# Reading a nanobody interface on a cation efflux protein domain

The target is a cation efflux protein cytoplasmic domain-containing protein from Kutzneria sp. CA-103260; the sequence here may be one domain of it. Proteins of this family move metal ions across membranes.

Target sequence: MLEALQASQGLISSEVRGVSVQIEADRVVLHFALWRLTGEVEEDISDMVFELDALRGGHTAVETVIHVGPTDDSWPGRGGRLIYLAKDPAPGW

The binder is a nanobody, numbered sequentially along the chain rather than by an antibody scheme.

Starting binder sequence: QVQLQESGGGTVQPGGSLKLSCSAAPEAGFRIVTAGWFRQAPGQEREFVAGIRWRSGSTYYADSVKGRFTISRDNAMNAVYLQMNSVKAEDTAVYYCAANPELLSTGVIRSKIYWGQGTQVTVSS

Modelled complex:
Amino acid sequence: MLEALQASQGLISSEVRGVSVQIEADRVVLHFALWRLTGEVEEDISDMVFELDALRGGHTAVETVIHVGPTDDSWPGRGGRLIYLAKDPAPGW
Amino acid sequence: QVQLQESGGGTVQPGGSLKLSCSAAPEAGFRIVTAGWFRQAPGQEREFVAGIRWRSGSTYYADSVKGRFTISRDNAMNAVYLQMNSVKAEDTAVYYCAANPELLSTGVIRSKIYWGQGTQVTVSS
């Protein structure tokens, strides 16, 4: 968990709604909720993945789950350890 | 399933040069977002060497190789290269190519780093 927080520092773009971490038996899953998937945000996410793998010394598989949508009940990452949450725009506005 | 294939490893003298290559197998639809090189010497953890953002061409390096190694890409060939110059004994390792693939934006997408099998580089007199 601490490595995921470190990897995310300074890399979260304005397109990111939320980031959470889920630790599984043999892997760490980074969950992202995005306003939209752009080329720039893809690159930022992939840099975070490389950094997290390096911080863990290649000992733990790193996977990502991308959700283009809100951080509500539909977000698979809501059950993980939340490390970033942006305030959504007011609904219907 | 995408497979990365490294080549170009071998034995090189200290101070010499060697160029590593990595390409995706000809699998339909695979596009790279970022690629990189990692290395692992016996008894050591795998460490980052160099990375490149595919779209922008921006590069970044571990401090231990800055000024000596250069990562580059060939977009048409879906290939990434590592030019190793002024090599030292401490550069002896198995070198692994890694890539993060393009994500498809249709709801929930799960992805992982793709790894090559590794190519041995040995720096010896």

Everything here, structures and binding outcomes alike, comes out of a model; nothing has been measured.

The site on the target has two faces. One is helical and strongly acidic, with E40, E42, E43, D47 and D53 around a greasy patch of V49, F50 and A54. The other is a strand, V62 to H67, with an exposed edge. In the starting model, the binder's R53 faces the acids E43, D44 and D47, its R46 pairs with D53, and its L103 and I113 cover hydrophobic surface. Its third loop (CDR3) runs along the strand, where I109 and S111 make backbone hydrogen bonds with the target's I66 and T64.

## 1. V33→N + Y60→F + G107→E + S111→G

These four substitutions and their predicted consequence for complex formation with the target: a large loss. The running best stays the starting design. Before the change, the binder's V33 lies against the target's E42 and E43, and Y60 hydrogen-bonds to D47. The model finds no settled position for the variant, so its new contacts can't be read. One likely contributor is F60, which lacks the hydroxyl that reached D47.

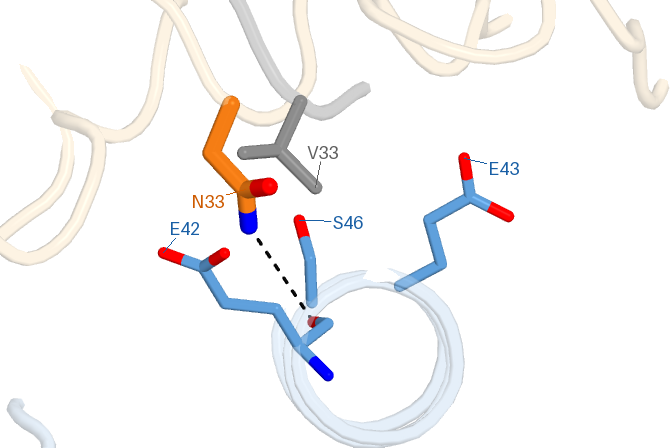
V33→N in the binder's CDR1, shown with target residues E42, E43 and S46; the old side chain is gray, the new one orange and the target blue. Here and below, any dashes link polar atoms that lie close in one sampled model; the description keeps to bonds found in a majority of the models.

## 2. Y60→P + S111→D

It seems that this variant binds the target less strongly than the running best, by a plain predicted margin, so it is set aside. Y60 again gives up its hydrogen bond to D47. In CDR3, S111 pairs backbone to backbone with the target's T64, and D111 puts a negative charge there, next door to the target's E63. That may be unwelcome, though the variant's pose is too uncertain to show it.

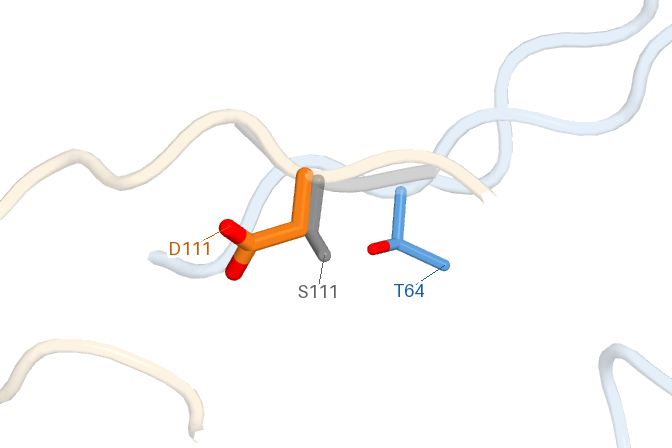
S111→D in CDR3, shown with target residue T64.

## 3. R53→N + G107→T

Checked in silico, R53→N + G107→T looks like a binder downgrade, a plain one, and the starting design stays in place. Here the pose holds. R53 has salt bridges to the target's E43, D44 and D47; N53 keeps its place against E43 and a hydrogen bond to D47, but has no charge to offer. T107 gains a backbone pairing with V68. The lost charge probably outweighs that gain, although the two substitutions aren't tested apart.

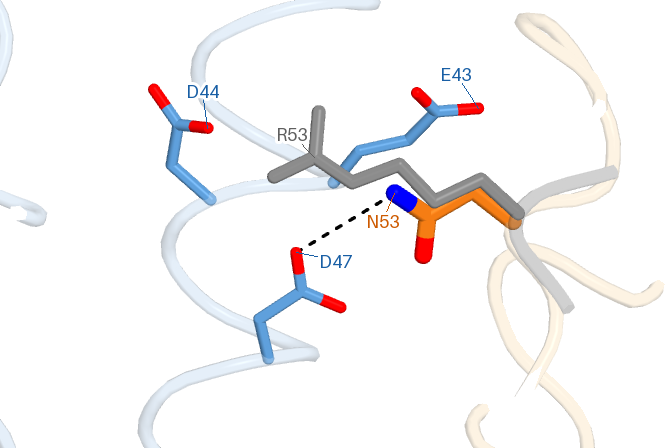
R53→N in CDR2, shown with target residues E43, D44 and D47.

## 4. R110→Q + I113→V

The predicted consequence of this pair for complex formation: a large loss, and nothing carries forward. R110 forms a salt bridge with the target's E63 and lies along V65, while sitting uncomfortably near the target's own R27. I113 covers V49, F50 and D53. The variant has no reliable pose, so the contacts can't say which substitution does the harm.

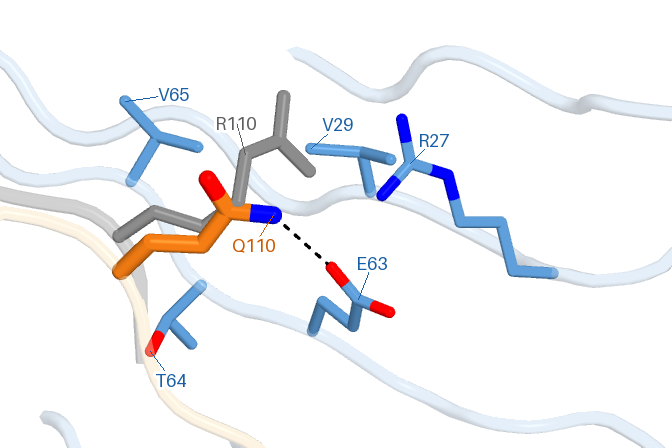
R110→Q in CDR3, shown with target residues R27, V29, E63, T64 and V65.

## 5. T34→P + R53→G + S111→P

It seems that this variant binds the target far less strongly than the running best, as predicted, and the starting design remains. T34 hydrogen-bonds to the target's S46, a bond that proline's side chain can't make. R53→G strips away the whole charged side chain facing E43, D44 and D47, which probably hurts. With three changes and no dependable pose, the blame can't be divided.

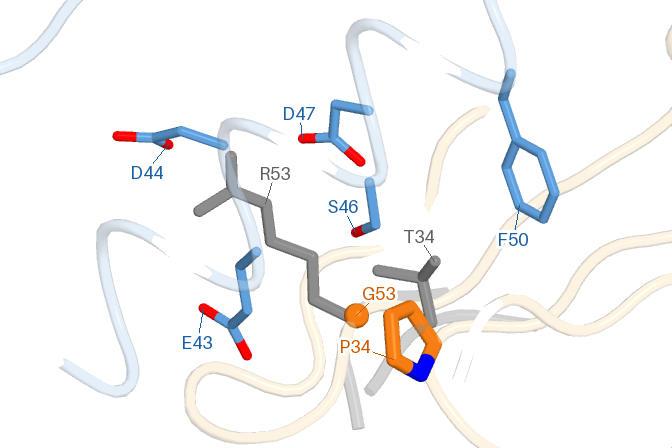
T34→P and R53→G, laid onto the earlier design's pose, with target residues E43, D44, S46, D47 and F50.

## 6. V108→E + I109→V

Checked in silico, V108→E + I109→V looks like a binder upgrade, and a large one; it becomes the running best. The contacts don't obviously explain it. V108 loses its packing against the target's P76, and E108 only grazes V65. V109 gives up the backbone pairing with I66, which the neighboring G107 takes over. Elsewhere, V33 now reaches S46 and L103 reaches I45. The pair shares the credit.

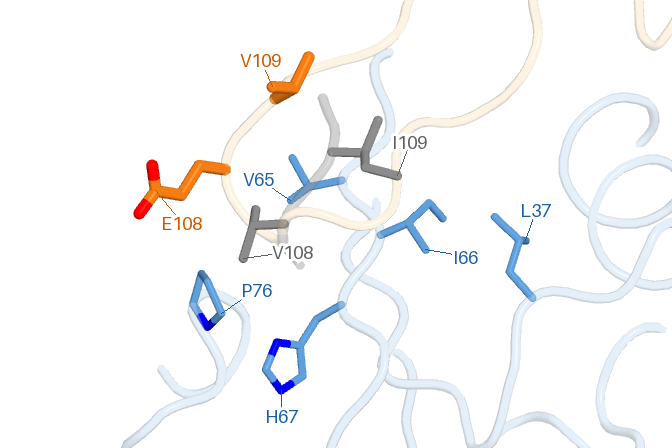
V108→E and I109→V in CDR3, shown with target residues L37, V65, I66, H67 and P76.

## 7. R53→N + N100→E + S111→Y

The predicted consequence for complex formation with the target: a large loss, so the running best is unchanged. N100's side chain hydrogen-bonds to the backbone of the target's S46 and lies against F50. E100 would bring a negative charge to that greasy ring, a doubtful exchange, while N53 again lacks arginine's charge. No trustworthy pose emerges, and the three effects stay tangled.

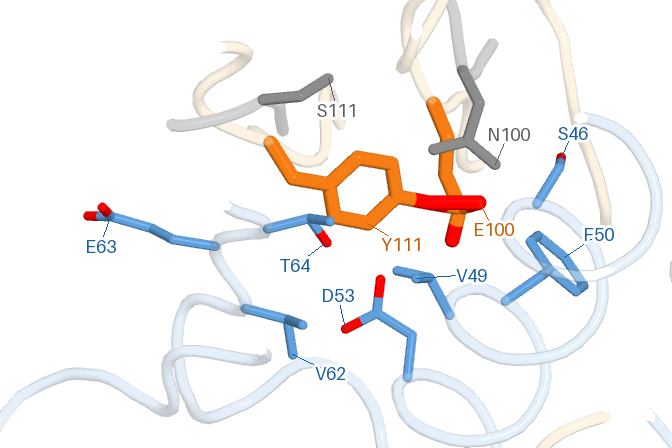
N100→E and S111→Y in CDR3, shown with target residues S46, V49, F50, D53, V62, E63 and T64.

## 8. A35→M + L103→H + S105→E + S111→G

It seems that this variant binds the target much less strongly than the running best, on the model's account, and it goes no further. L103 nestles against the target's E42, I45 and I66. Histidine is more polar, so it probably suits the two isoleucines less well. The other three changes could matter too, and the model can't place the variant with confidence.

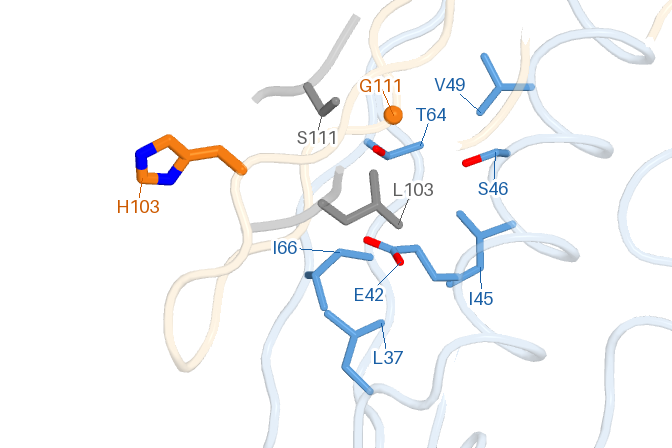
L103→H and S111→G, laid onto the earlier design's pose, with target residues L37, E42, I45, S46, V49, T64 and I66.

## 9. N100→Y + V109→I + R110→Y + S111→G

Checked in silico, this set looks like a binder upgrade, a plain one, and it becomes the running best. Y100 spreads over the target's S46, V49, F50 and T64 and hydrogen-bonds to T64; a large aromatic side chain with a hydroxyl plausibly suits that mixed surface. I109 returns, packing on L37 and I66 and pairing with I66's backbone. Y110 gives up salt bridges to E24 and E63 but still covers V65. G111 keeps its backbone bonding to T64. The four arrive together, so none earns the credit alone.

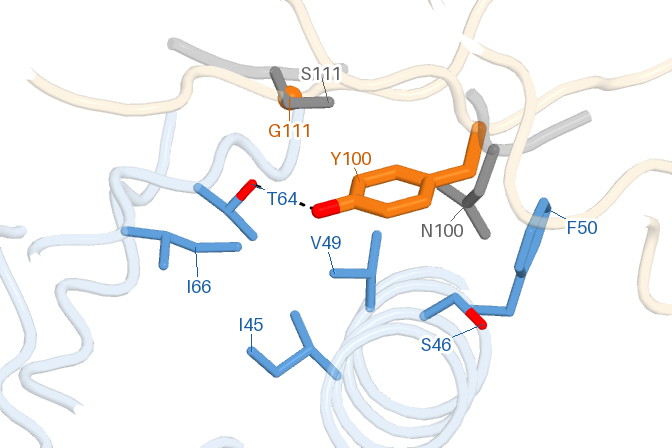
N100→Y and S111→G in CDR3, shown with target residues I45, S46, V49, F50, T64 and I66.

## 10. R53→L + Y100→F + G111→D

The predicted consequence for complex formation with the target: a large loss, and the running best holds. L53 has no positive charge for the target's E43 and D47, which is a likely cost. F100 keeps the ring but not the hydroxyl that bonds to T64, and D111 brings back a negative charge beside the strand. The pose is unreliable, so the three can't be ranked.

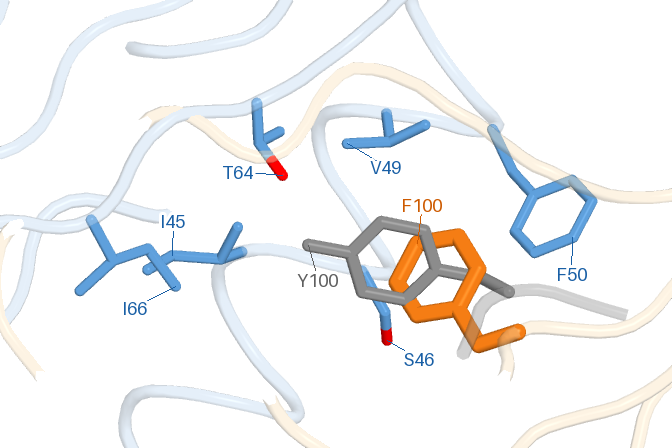
Y100→F, laid onto the earlier design's pose, with target residues I45, S46, V49, F50, T64 and I66.

## 11. V33→R + Y100→F

It seems that this variant binds the target far less strongly than the running best, again a prediction, and it is dropped. This time the pose is clear. R33 gains a salt bridge with the target's E42, but the binder's R31 loses its own with that same residue, so the charge gain is largely a swap. F100 still covers S46, V49 and F50 but loses T64 altogether, which may be part of the cost.

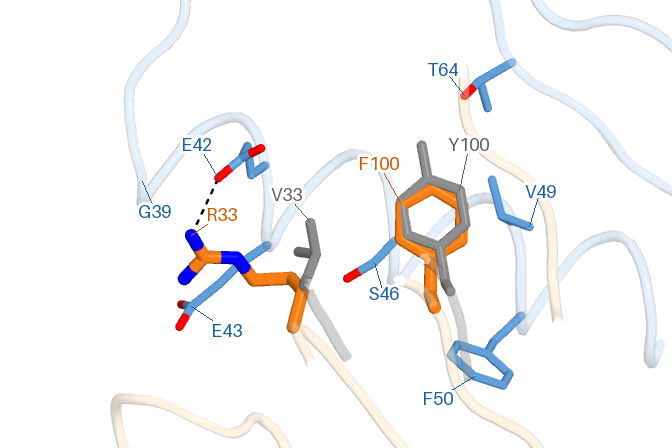
V33→R and Y100→F, shown with target residues G39, E42, E43, S46, V49, F50 and T64.

## 12. T34→Q + A98→D + Y100→G + Y110→I

Checked in silico, this variant looks like a binder downgrade, a large one, and the running best stays. Y100→G removes the entire side chain covering the target's S46, V49, F50 and T64, probably a heavy cost. A98→D also sets a charge where a small methyl group met F50. The pose is not dependable, and four changes are mixed together.

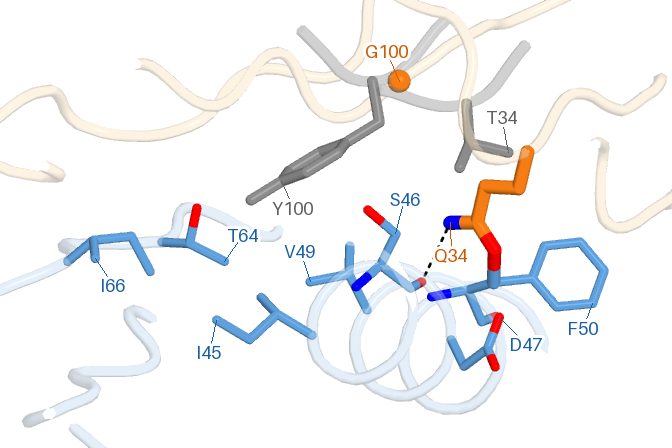
T34→Q and Y100→G, shown with target residues I45, S46, D47, V49, F50, T64 and I66.

## 13. T34→S + P101→A + I113→T

The predicted consequence for complex formation with the target: a plain gain, and this variant becomes the running best. S34 keeps the hydrogen bond to S46 and the contact with F50. Position 101 touches nothing steadily, before or after. I113 leaves V49 and F50, while T113 hydrogen-bonds to D53 and pairs with V62's backbone; a small polar side chain plausibly suits that acid. R46 loses its salt bridge with D53, yet F38 packs there instead. The contacts point to T113, but don't isolate it.

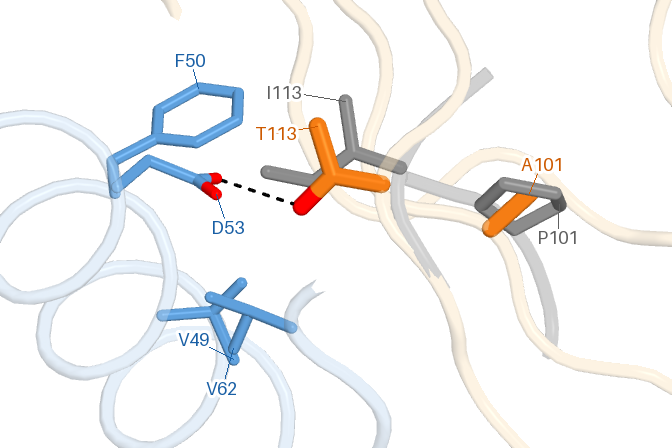
P101→A and I113→T in CDR3, shown with target residues V49, F50, D53 and V62.

## 14. G36→N + Y100→V + K112→F

It seems that this variant binds the target far less strongly than the running best, by the model's estimate, and it isn't kept. V100 still touches S46, V49 and F50 but has neither ring nor hydroxyl, and T64 is lost; that is a likely cost. N36 gains contact with F50. F112 stays against E63, without lysine's positive charge. Even regained salt bridges from R46 and R53 don't rescue the prediction.

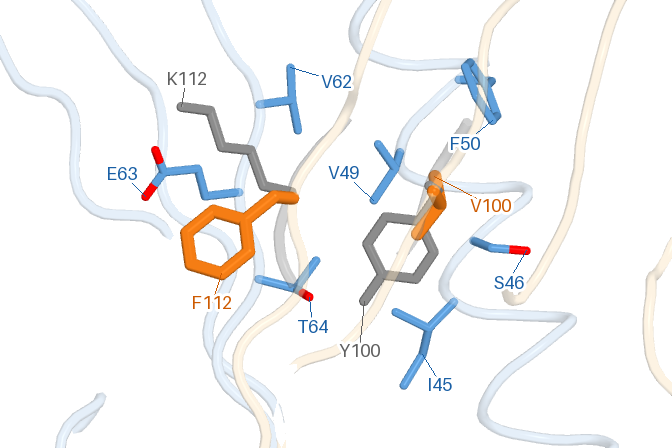
Y100→V and K112→F in CDR3, shown with target residues I45, S46, V49, F50, V62, E63 and T64.

## 15. R55→K + Y100→S + I109→Y + G111→S

Checked in silico, this variant looks like a binder downgrade, a large one, and the running best stands. S100 only brushes F50, too small to cover what tyrosine did, which probably matters. K55 loses R55's contacts with G39 and E43, including a salt bridge. Y109 trades L37 for E42 but keeps its pairing with I66, and S111 still pairs with T64. The four losses and exchanges can't be separated.

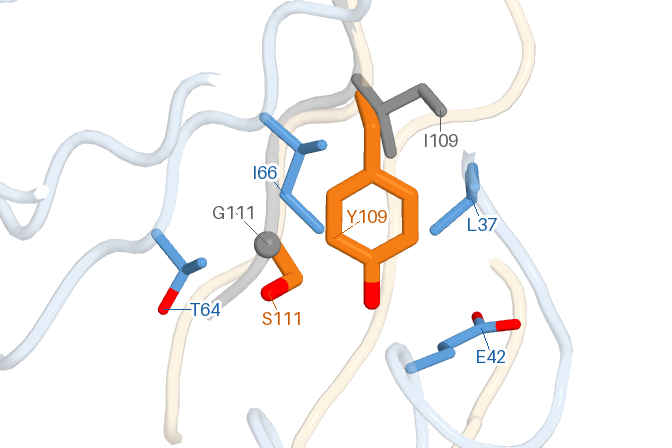
I109→Y and G111→S in CDR3, shown with target residues L37, E42, T64 and I66.

## 16. Y60→W + E102→K + Y110→V

The predicted consequence for complex formation with the target: a plain loss, with nothing carried forward. On paper, two changes look helpful: W60 packs on F50, and K102 turns a like-charge clash with E42 into a salt bridge. Against that, V110 barely meets the strand where Y110 covered V65, and A98 loses F50. The smaller side chain at 110 may contribute, but the contacts don't settle it.

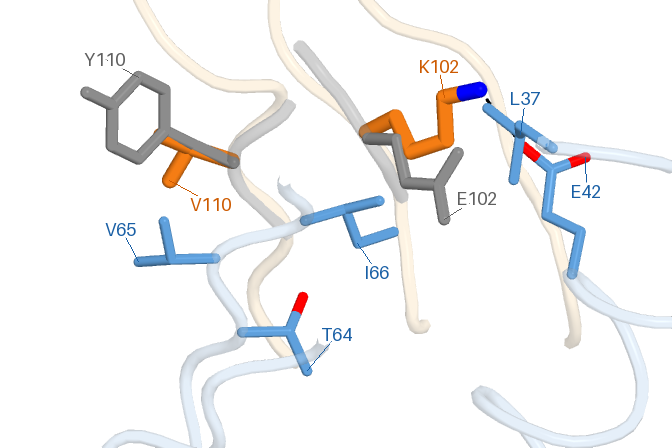
E102→K and Y110→V in CDR3, shown with target residues L37, E42, T64, V65 and I66.

## 17. V33→I + S56→R

It seems that this variant binds the target about as strongly as the running best, in the model's view, so the running best is retained. I33 remains hydrophobic and keeps E42 but loses E43. R56 replaces S56's hydrogen bonds to E43 with a salt bridge. The exchanges plausibly cancel out.

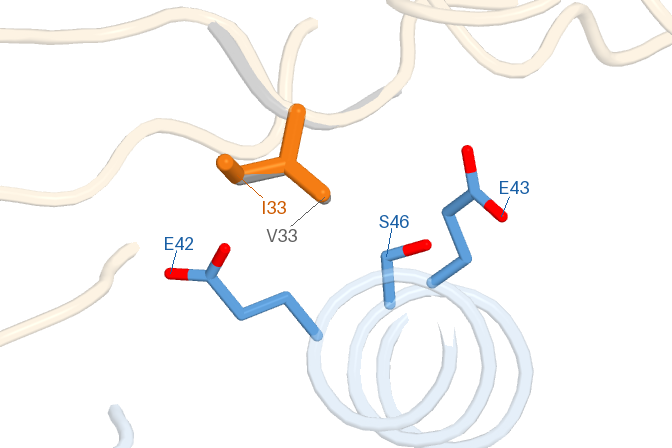
V33→I in CDR1, shown with target residues E42, E43 and S46.

## Where the design ends up

The best design overall is the variant from trial 13, predicted to bind far better than the start. It differs by T34→S, N100→Y, P101→A, V108→E, R110→Y, S111→G and I113→T.

Final binder sequence: QVQLQESGGGTVQPGGSLKLSCSAAPEAGFRIVSAGWFRQAPGQEREFVAGIRWRSGSTYYADSVKGRFTISRDNAMNAVYLQMNSVKAEDTAVYYCAAYAELLSTGEIYGKTYWGQGTQVTVSS

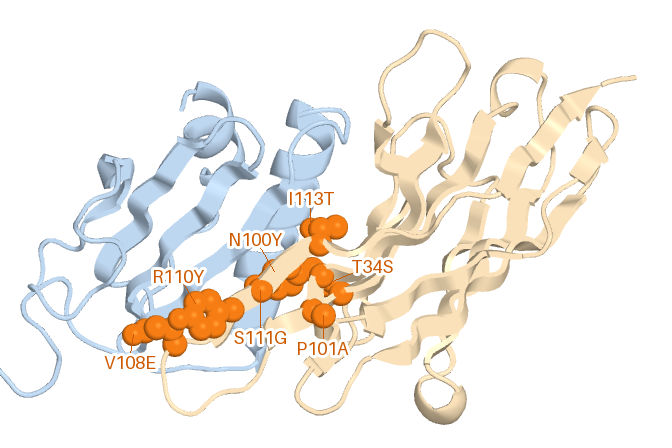
The whole final complex, with the target pale blue, the binder pale orange and the side chains that differ from the start as orange spheres.

## What this target wants from a binder

The predictions favor a binder that treats the two faces differently. Against the acidic helices, keep arginine at 53 and 55: every replacement tried there sits in a losing variant, though always with company. Extra positive charge is no guarantee, as R33 and K102 show. Position 33 seems to want a modest hydrophobic side chain; isoleucine is tolerated, while asparagine and arginine appear only in losses.

At position 100, the model favors tyrosine, which covers S46, V49 and F50 and bonds to T64. Phenylalanine, valine, serine and glycine all appear in losing sets, so both ring and hydroxyl look worth keeping. At 34, a small hydroxyl side chain reaches S46; proline and glutamine fare badly in company. At 113, threonine suits D53.

Along the strand, I109 packs on L37 and I66 while its backbone pairs with I66, and Y110 covers V65. Glycine at 111 works in the final setting, despite appearing in two earlier losses, so context matters; aspartate there loses both times. E108 belongs to a strong gain, and in the final model it hydrogen-bonds to the target's H67. Avoid cutting back the tyrosine at 100, removing arginine's charge near E43 and D47, or placing negative charge beside T64. Most of these substitutions were tested in groups, so each is a lead to test singly, not a settled rule.